# Reading a Basic, Greasy Groove: A Nanobody Against an HNH Domain

## The chemical problem

How does one small binder satisfy a surface that is both strongly positive and partly oily? The target is an HNH domain-containing protein from a marine sediment metagenome; HNH domains are best known from DNA-cutting enzymes. Its site crowds Arg41, Lys42, Lys70 and Lys75 around an apolar patch of Pro67, Leu68 and Val71, with His38 and Asn90 offering polar partners.

Target sequence: MKIKIDPLDKLVAKYIKLRDKWCQRCSGTSGLQTAHFHSRRKRSVRYDEDNLCLLCFGCHSYLDGNPLEKVEFFKQRLGDRFDFLVARANRPAKPDKSAIALYLKERIKEME

The binder is a nanobody, numbered sequentially along the chain.

Starting template: EVQLVESGGGLVQAGGSLRLSCVASGITLEDNAVAWYRQPPGNERDWVATIRKDETRYADSVKGRFTVSRDNAKNTLYLQMNSLEPEDTATYYCWDSDNDIWGQGTLVTVSS

A model of the two together, with the target as the first chain:
């Protein structure tokens, strides 16, 4: 089954692009994509800013093909927050989309 | 408590088959990137196969002989190993990349 991109996915992607600016693995600026650590099917962290980072196509494809390195990459990025992200991903919680949208719009406004 | 427990290892003659199981508790494997690794005696841990929801991938050395699958109702990952060779002798580990947890391993010995 194919995951559909919703408006909040687009909003968080805009925030991540502003936050990260370039590929977080190689510092490249071409072909930038928003990469997820936990699948979009994990609803509790789908829009979670710690679950996402900006990667170029090459680094995104490489890490998806090398899961052990992907884990190490996110552990280094997040430090102590990695275990908290894992804990949130394992909790059954529906996201408050309205609150998340308000938060993201405020953060984007501050960066623009 | 979060656990992965492998089973199904043992002694088998070359050309034989084994089916390994990895039962998860405390987490749900559905939608996780879950993998089998193996560690031959005196060697480093090598990637064998990965399953993520709709996609499976295999190391070249096992393609066509091994099949990874998942039973979401039983929260169990399987590795069907056919046409076993002595070079397949190793401790086989289950790994859940989403939680970065490993099982304790199950030993497979393939005699010539």

In the starting model, binder Trp95 covers the apolar patch. Binder Asp31 and Asp100 form salt bridges with target Arg41 and Lys75, while Asn32, Asp98 and Asn99 hydrogen-bond to Lys42, His38 and Asn90. Two binder bases sit near target bases: Arg52 by Lys70, and Lys53 by Arg41.

Every structure and outcome here is a prediction model's view of the interface, not a laboratory result. Whether any of these designs really binds is unknown.

## CDR3 acids and their polar neighbors

Is p.Arg57Asn+p.Asp100Gly a neutral change as far as binding goes?

Prediction: No, it's detrimental, and the template stays. In CDR2, Arg57 packs on target Gly65 and hydrogen-bonds to its backbone; in CDR3, Asp100 pairs with Lys75 and packs on Val71. The mutant has no reliable modelled pose, so its new contacts can't be read. Glycine has no charge to offer Lys75, a likely part of the loss, though the two replacements aren't separated.

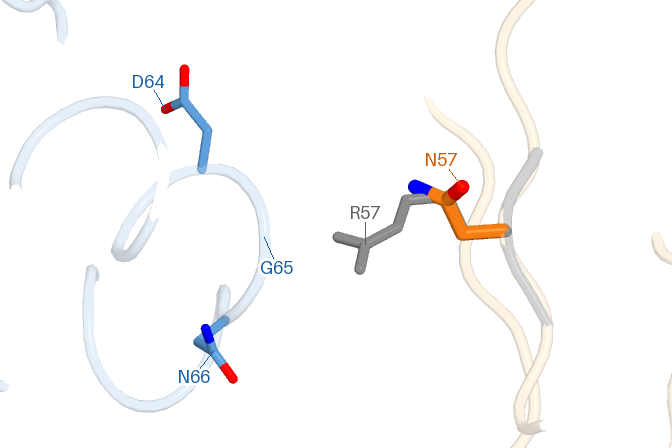
The p.Arg57Asn replacement (old side chain gray, new one orange) laid onto the template's pose, near target Asp64, Gly65 and Asn66 (blue). In every panel, a dashed line is a polar contact in that particular model; the text goes by what most predictions agree on, which may be fewer bonds.

Is the p.Asp98Phe+p.Asn99Ser mutant worse at binding than the template?

Prediction: Yes, worse; the template is unchanged. Both positions are in CDR3, where Asp98 packs on and hydrogen-bonds to target His38, and Asn99 hydrogen-bonds to Asn90. The model can't place this mutant with confidence. Phenylalanine's side chain cannot hydrogen-bond to His38, which probably hurts, but serine's share is unknown.

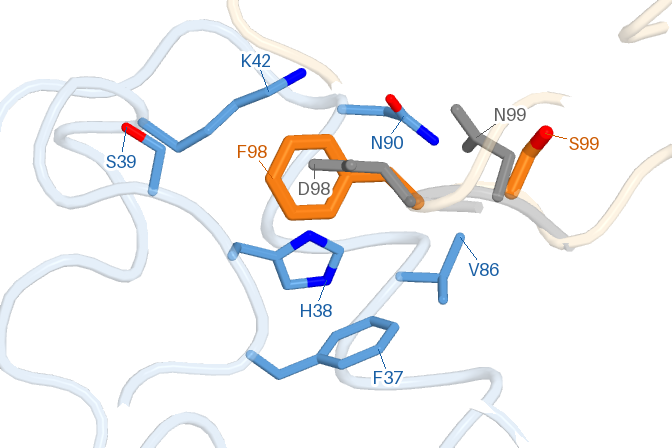
The p.Asp98Phe and p.Asn99Ser replacements laid onto the template's pose, with target Phe37, His38, Ser39, Lys42, Val86 and Asn90.

Is the p.Asn32Asp+p.Asp98His mutant an improvement over the template for binding the target?

Prediction: No, it's a step backward, and neither replacement is kept. Asn32, in CDR1, hydrogen-bonds to target Lys42, and Asp98 contacts His38. No dependable pose emerges. An acid beside Lys42 looks favorable on charge alone, so the known contacts don't explain the result.

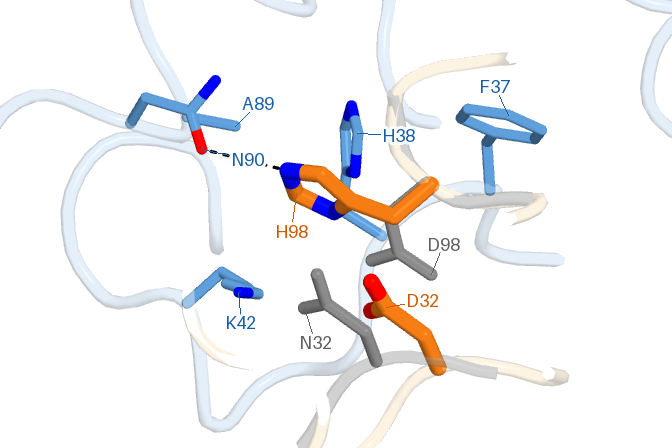
The p.Asn32Asp and p.Asp98His replacements, with target Phe37, His38, Lys42, Ala89 and Asn90.

## The apolar patch and its rim

How does the p.Trp95Tyr+p.Asp100Trp mutant compare with the template in its affinity for the target?

Prediction: It falls short, so the template holds. Trp95, in CDR3, packs on target Pro67, Leu68 and Val71, while Asp100 bridges to Lys75. The mutant's pose is too uncertain to interpret. Putting an uncharged tryptophan at position 100 gives up the charge pairing, a plausible cost; the effect of tyrosine at 95 can't be separated from it.

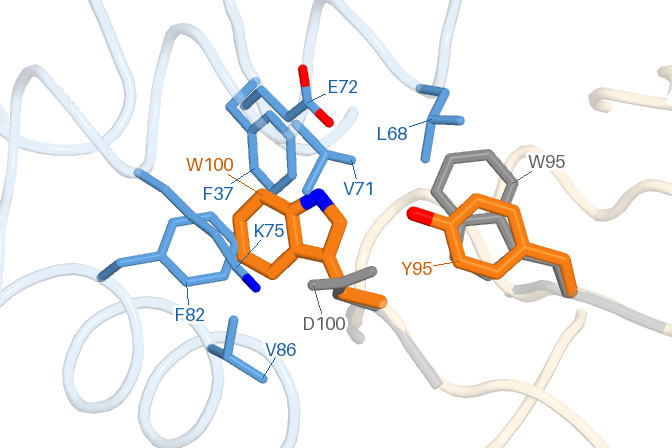
The p.Trp95Tyr and p.Asp100Trp replacements laid onto the template's pose, with target Phe37, Leu68, Val71, Glu72, Lys75, Phe82 and Val86.

Does p.Asp31Gly+p.Asn99Thr improve binding to the target?

Prediction: No, it makes binding worse, and the template carries on. Asp31, in CDR1, packs on and forms a salt bridge with target Arg41; Asn99 hydrogen-bonds to Asn90. The new arrangement can't be modelled confidently. Glycine has no side chain with which to cover Arg41, which may contribute, but threonine changes at the same time.

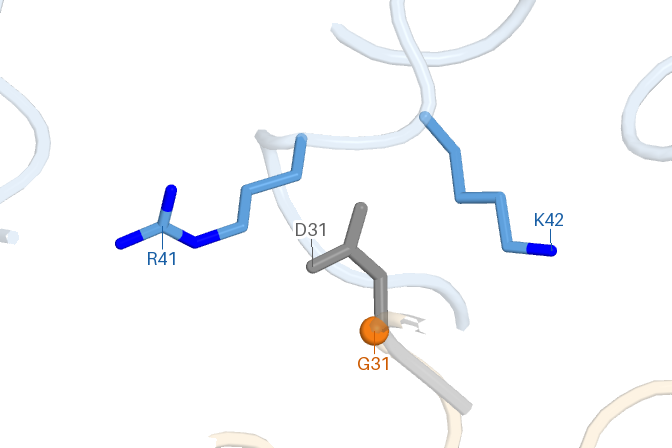
The p.Asp31Gly replacement laid onto the template's pose, with target Arg41 and Lys42.

Is p.Ile27Pro+p.Ser97Asn+p.Asp100Gln a neutral change as far as binding goes?

Prediction: No, it's detrimental; all three replacements are dropped. Ile27, in CDR1, only grazes target Asn90, and Ser97, in CDR3, makes light contact with Phe37, Pro67 and Val71. Asp100 has the stronger role, at Lys75. The mutant yields no trustworthy pose. Glutamine is polar but neutral, so losing the salt bridge is a reasonable suspect, not an isolated cause.

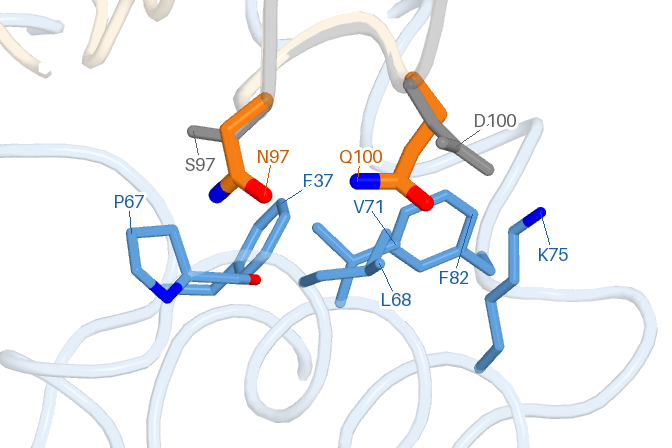
The p.Ser97Asn and p.Asp100Gln replacements laid onto the template's pose, with target Phe37, Pro67, Leu68, Val71, Lys75 and Phe82.

Is the p.Asp54Trp+p.Ser97Leu mutant worse at binding than the template?

Prediction: Yes, worse, and the template stays in place. Asp54, in CDR2, lies at the margin near target Met1, and Ser97 lightly meets Phe37, Pro67 and Val71. The model again commits to no pose. With so little contact at either position beforehand, the interface offers no clear explanation.

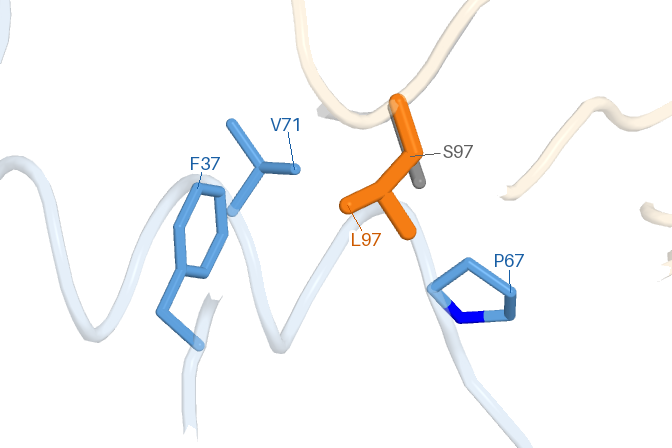
The p.Ser97Leu replacement, with target Phe37, Pro67 and Val71.

## CDR2 beside the target's bases

Is the p.Arg52Tyr+p.Asp98Phe+p.Asp100Lys mutant an improvement over the template for binding the target?

Prediction: No, it's a step backward, and nothing carries over. Arg52, in CDR2, sits near the like charge of target Lys70, so tyrosine should ease repulsion there. Asp98 and Asp100, however, contact His38 and Lys75. The resulting pose is unclear. Lysine at 100 places positive charge toward Lys75, which likely outweighs any relief at 52.

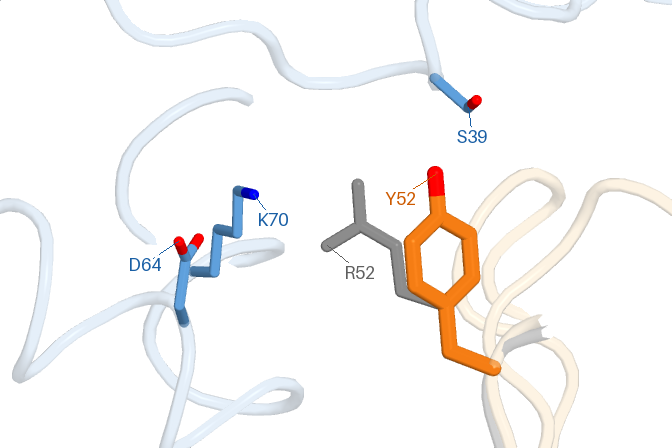
The p.Arg52Tyr replacement laid onto the template's pose, with target Ser39, Asp64 and Lys70.

How does the p.Glu30Ser+p.Asp98Trp+p.Asp100Arg mutant compare with the template in its affinity for the target?

Prediction: It falls short, leaving the template as it was. Glu30, in CDR1, has only slight contact with target Lys42, while Asp98 and Asp100 engage His38 and Lys75. No firm pose is available. The mutant removes three acids facing a basic surface and adds an arginine, so weaker charge matching is the likely theme.

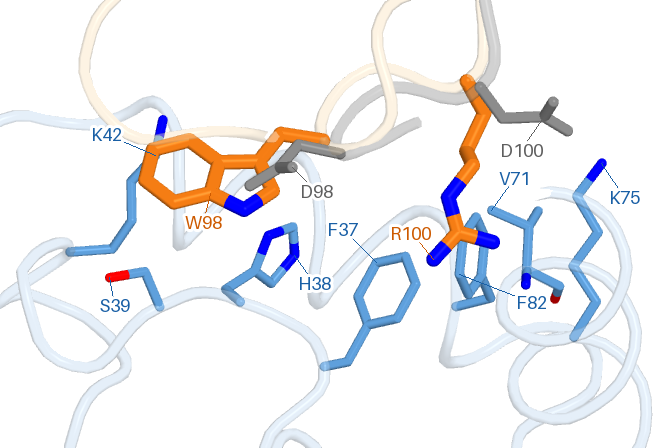
The p.Asp98Trp and p.Asp100Arg replacements laid onto the template's pose, with target Phe37, His38, Ser39, Lys42, Val71, Lys75 and Phe82.

Does p.Lys53Tyr improve binding to the target?

Prediction: Yes, by a large margin, and Tyr53 joins the template. Lys53, in CDR2, packs on target Arg41 despite their like charges. Tyr53 packs on both Arg41 and Met1 and hydrogen-bonds to Arg41; nearby, Asp54 gains a hydrogen bond to the Met1 backbone. As the only replacement, it earns the credit: removing the charge clash and adding an aromatic surface probably both help.

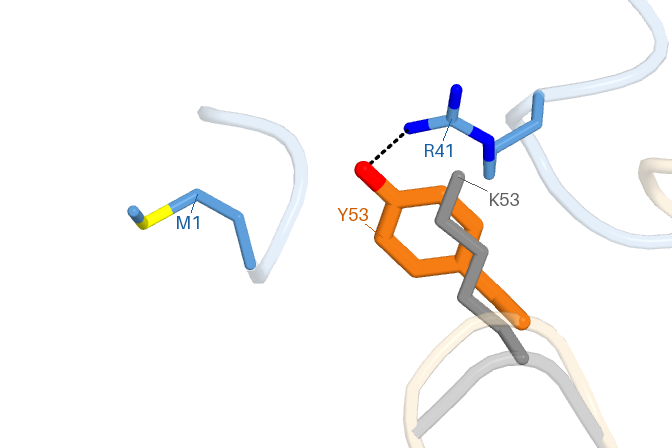
The p.Lys53Tyr replacement, with target Met1 and Arg41.

Is p.Ala33Tyr+p.Tyr53Asn a neutral change as far as binding goes?

Prediction: No, it's beneficial, and both replacements enter the template. Ala33, in CDR1, has no steady contact; Tyr33 packs on target Pro67 and hydrogen-bonds to the Asp64 backbone. Binder Arg52 also gains a salt bridge with Asp64. In exchange, Asn53 keeps only light contact with Ser39 and Arg41, and Asp54 loses its bond at Met1. The gains around Tyr33 plausibly outweigh those losses, though the pair is not split.

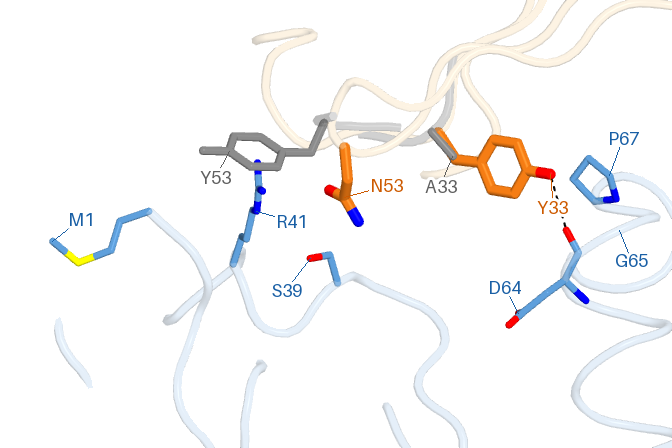
The p.Ala33Tyr and p.Tyr53Asn replacements, with target Met1, Ser39, Arg41, Asp64, Gly65 and Pro67.

## Asn90 and the Asp64 to Pro67 stretch

Is the p.Asn99Asp mutant worse at binding than the template?

Prediction: Yes, far worse, so Asn99 remains. This CDR3 side chain hydrogen-bonds to target Asn90, and the mutant has no pose worth reading. Here the replacement stands alone, so the loss belongs to it. Aspartate is similar in size but charged, suggesting that the neutral amide matters.

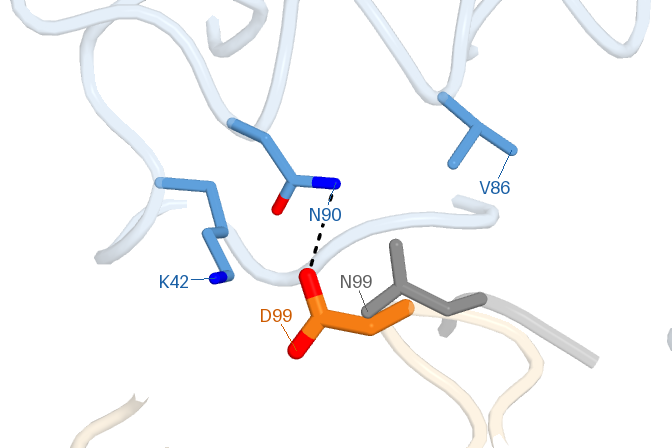
The p.Asn99Asp replacement, with target Lys42, Val86 and Asn90.

Is the p.Tyr33Leu mutant an improvement over the template for binding the target?

Prediction: No, it's on par, and the template keeps Tyr33. Leu33 still packs on target Pro67 but loses the hydrogen bond to the Asp64 backbone. The Arg52 salt bridge with Asp64 goes too, while binder Asp98 gains one with Lys42. Apolar cover over Pro67 may be the shared essential, with the polar changes roughly balancing.

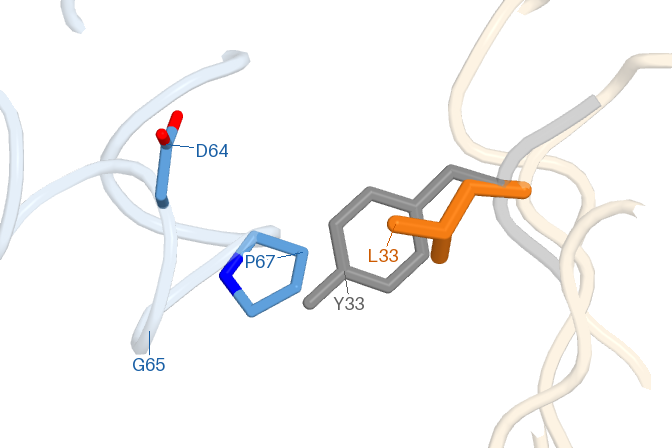
The p.Tyr33Leu replacement, with target Asp64, Gly65 and Pro67.

## All three loops across the groove

How does the p.Asp31Val+p.Arg52Ser+p.Ser97Tyr mutant compare with the template in its affinity for the target?

Prediction: It outperforms the template by a wide margin, and all three replacements are carried forward. Val31 gives up the salt bridge with target Arg41 but packs on Arg41 and Lys42. Ser52 makes no steady contact, ending both the bridge to Asp64 and the like-charge approach to Lys70. Tyr97 packs on Phe37, Pro67, Lys70 and Val71 and hydrogen-bonds to the Phe37 backbone. Tyr33 loses its bond at Asp64. The broad aromatic contact of Tyr97 is the likeliest contributor, but the trio shares the credit.

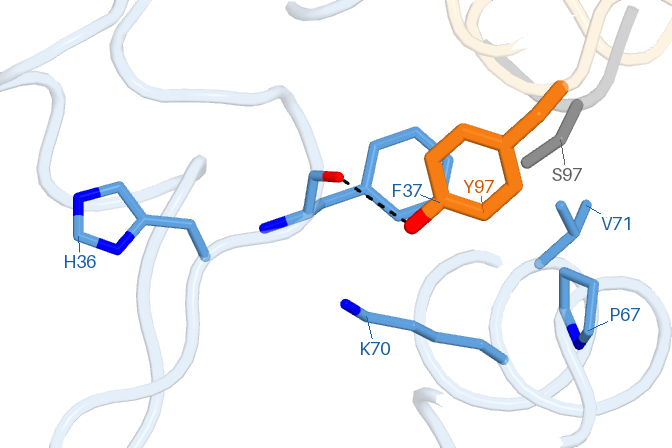
The p.Ser97Tyr replacement, with target His36, Phe37, Pro67, Lys70 and Val71.

Does p.Asn32Trp+p.Trp95Lys+p.Asn99Trp improve binding to the target?

Prediction: No, it makes binding much worse, and the template stands. The binder shifts to a different pose. Trp32 only brushes target Lys4, Lys95 finds no steady partner, and Trp99 packs on Lys4, Arg40, Arg41 and Arg46. A charged lysine is a poor substitute for tryptophan over the Pro67, Leu68 and Val71 patch, which may help explain the move.

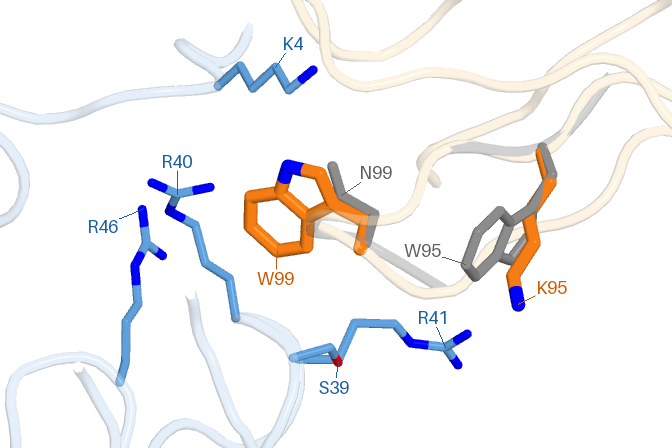
The p.Trp95Lys and p.Asn99Trp replacements in the new pose, with the old binder laid onto it, and target Lys4, Ser39, Arg40, Arg41 and Arg46.

Is p.Asn32Ser+p.Trp95Phe a neutral change as far as binding goes?

Prediction: No, it's strongly detrimental, and neither replacement is adopted. Asn32 hydrogen-bonds to target Lys42, and Trp95 packs on Pro67, Leu68 and Val71. The mutant's placement is unresolved. Phenylalanine is aromatic but smaller than tryptophan, so lost coverage is a fair inference; serine's part remains open.

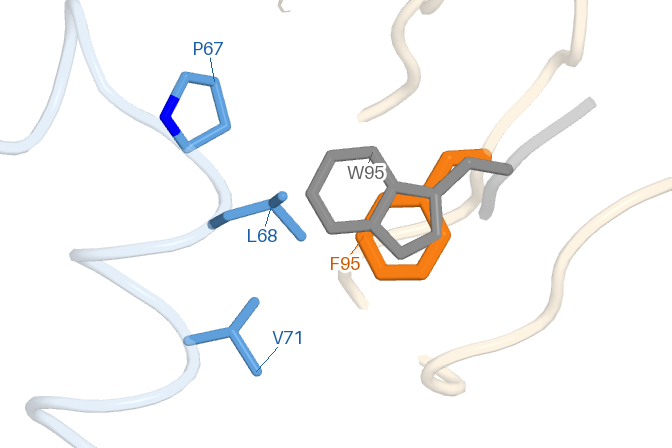
The p.Trp95Phe replacement, with target Pro67, Leu68 and Val71.

## What this target wants from a binder

The overall best is the template carrying Val31, Tyr33, Ser52, Asn53 and Tyr97. It is predicted to be far better than the start, with a confidently modelled interface.

Final design: EVQLVESGGGLVQAGGSLRLSCVASGITLEVNYVAWYRQPPGNERDWVATISNDETRYADSVKGRFTVSRDNAKNTLYLQMNSLEPEDTATYYCWDYDNDIWGQGTLVTVSS

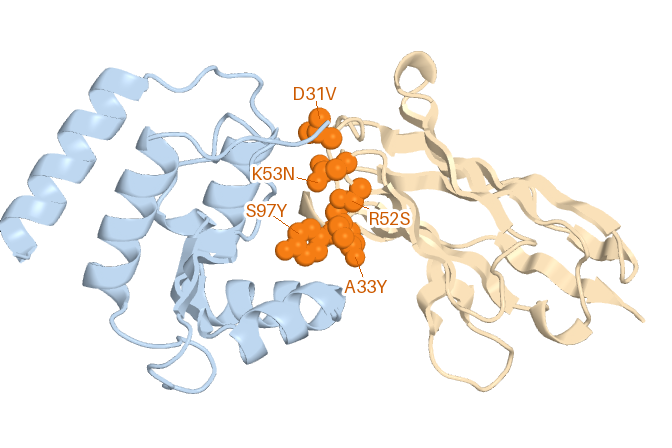
The whole final complex, target pale blue and binder pale orange, with the side chains that differ from the start as orange spheres.

The predictions favor a broad aromatic center in CDR3. Trp95 covers Pro67, Leu68 and Val71, and every mutant that replaces it fares worse, always alongside other replacements. Tyr97 extends that cover to Phe37 and Lys70; asparagine and leucine there appear only in losing combinations. At position 33, tyrosine and leucine are comparable, so an apolar surface over Pro67 seems to suffice.

Around this center, the predictions favor keeping Asp100 opposite Lys75 and Asp98 at His38. Neutral or basic side chains at 100, and aromatic ones at 98, appear only in worse mutants, though never alone. Asn99 has the clearest case: its change to aspartate alone is predicted to be very costly. Asn32, at Lys42, also looks worth keeping, with less certainty.

Near Arg41, lysine at 53 is best avoided: tyrosine alone is much better, and asparagine also serves once Tyr33 is present. An acid at 31 isn't essential, since valine sits in the best design, while glycine occurs in a weaker mutant. Arg52 is dispensable too. The broader lesson is to match the target's bases with a few well-placed acids, avoid adding positive charge beside them, and spend the remaining surface on aromatic and apolar cover.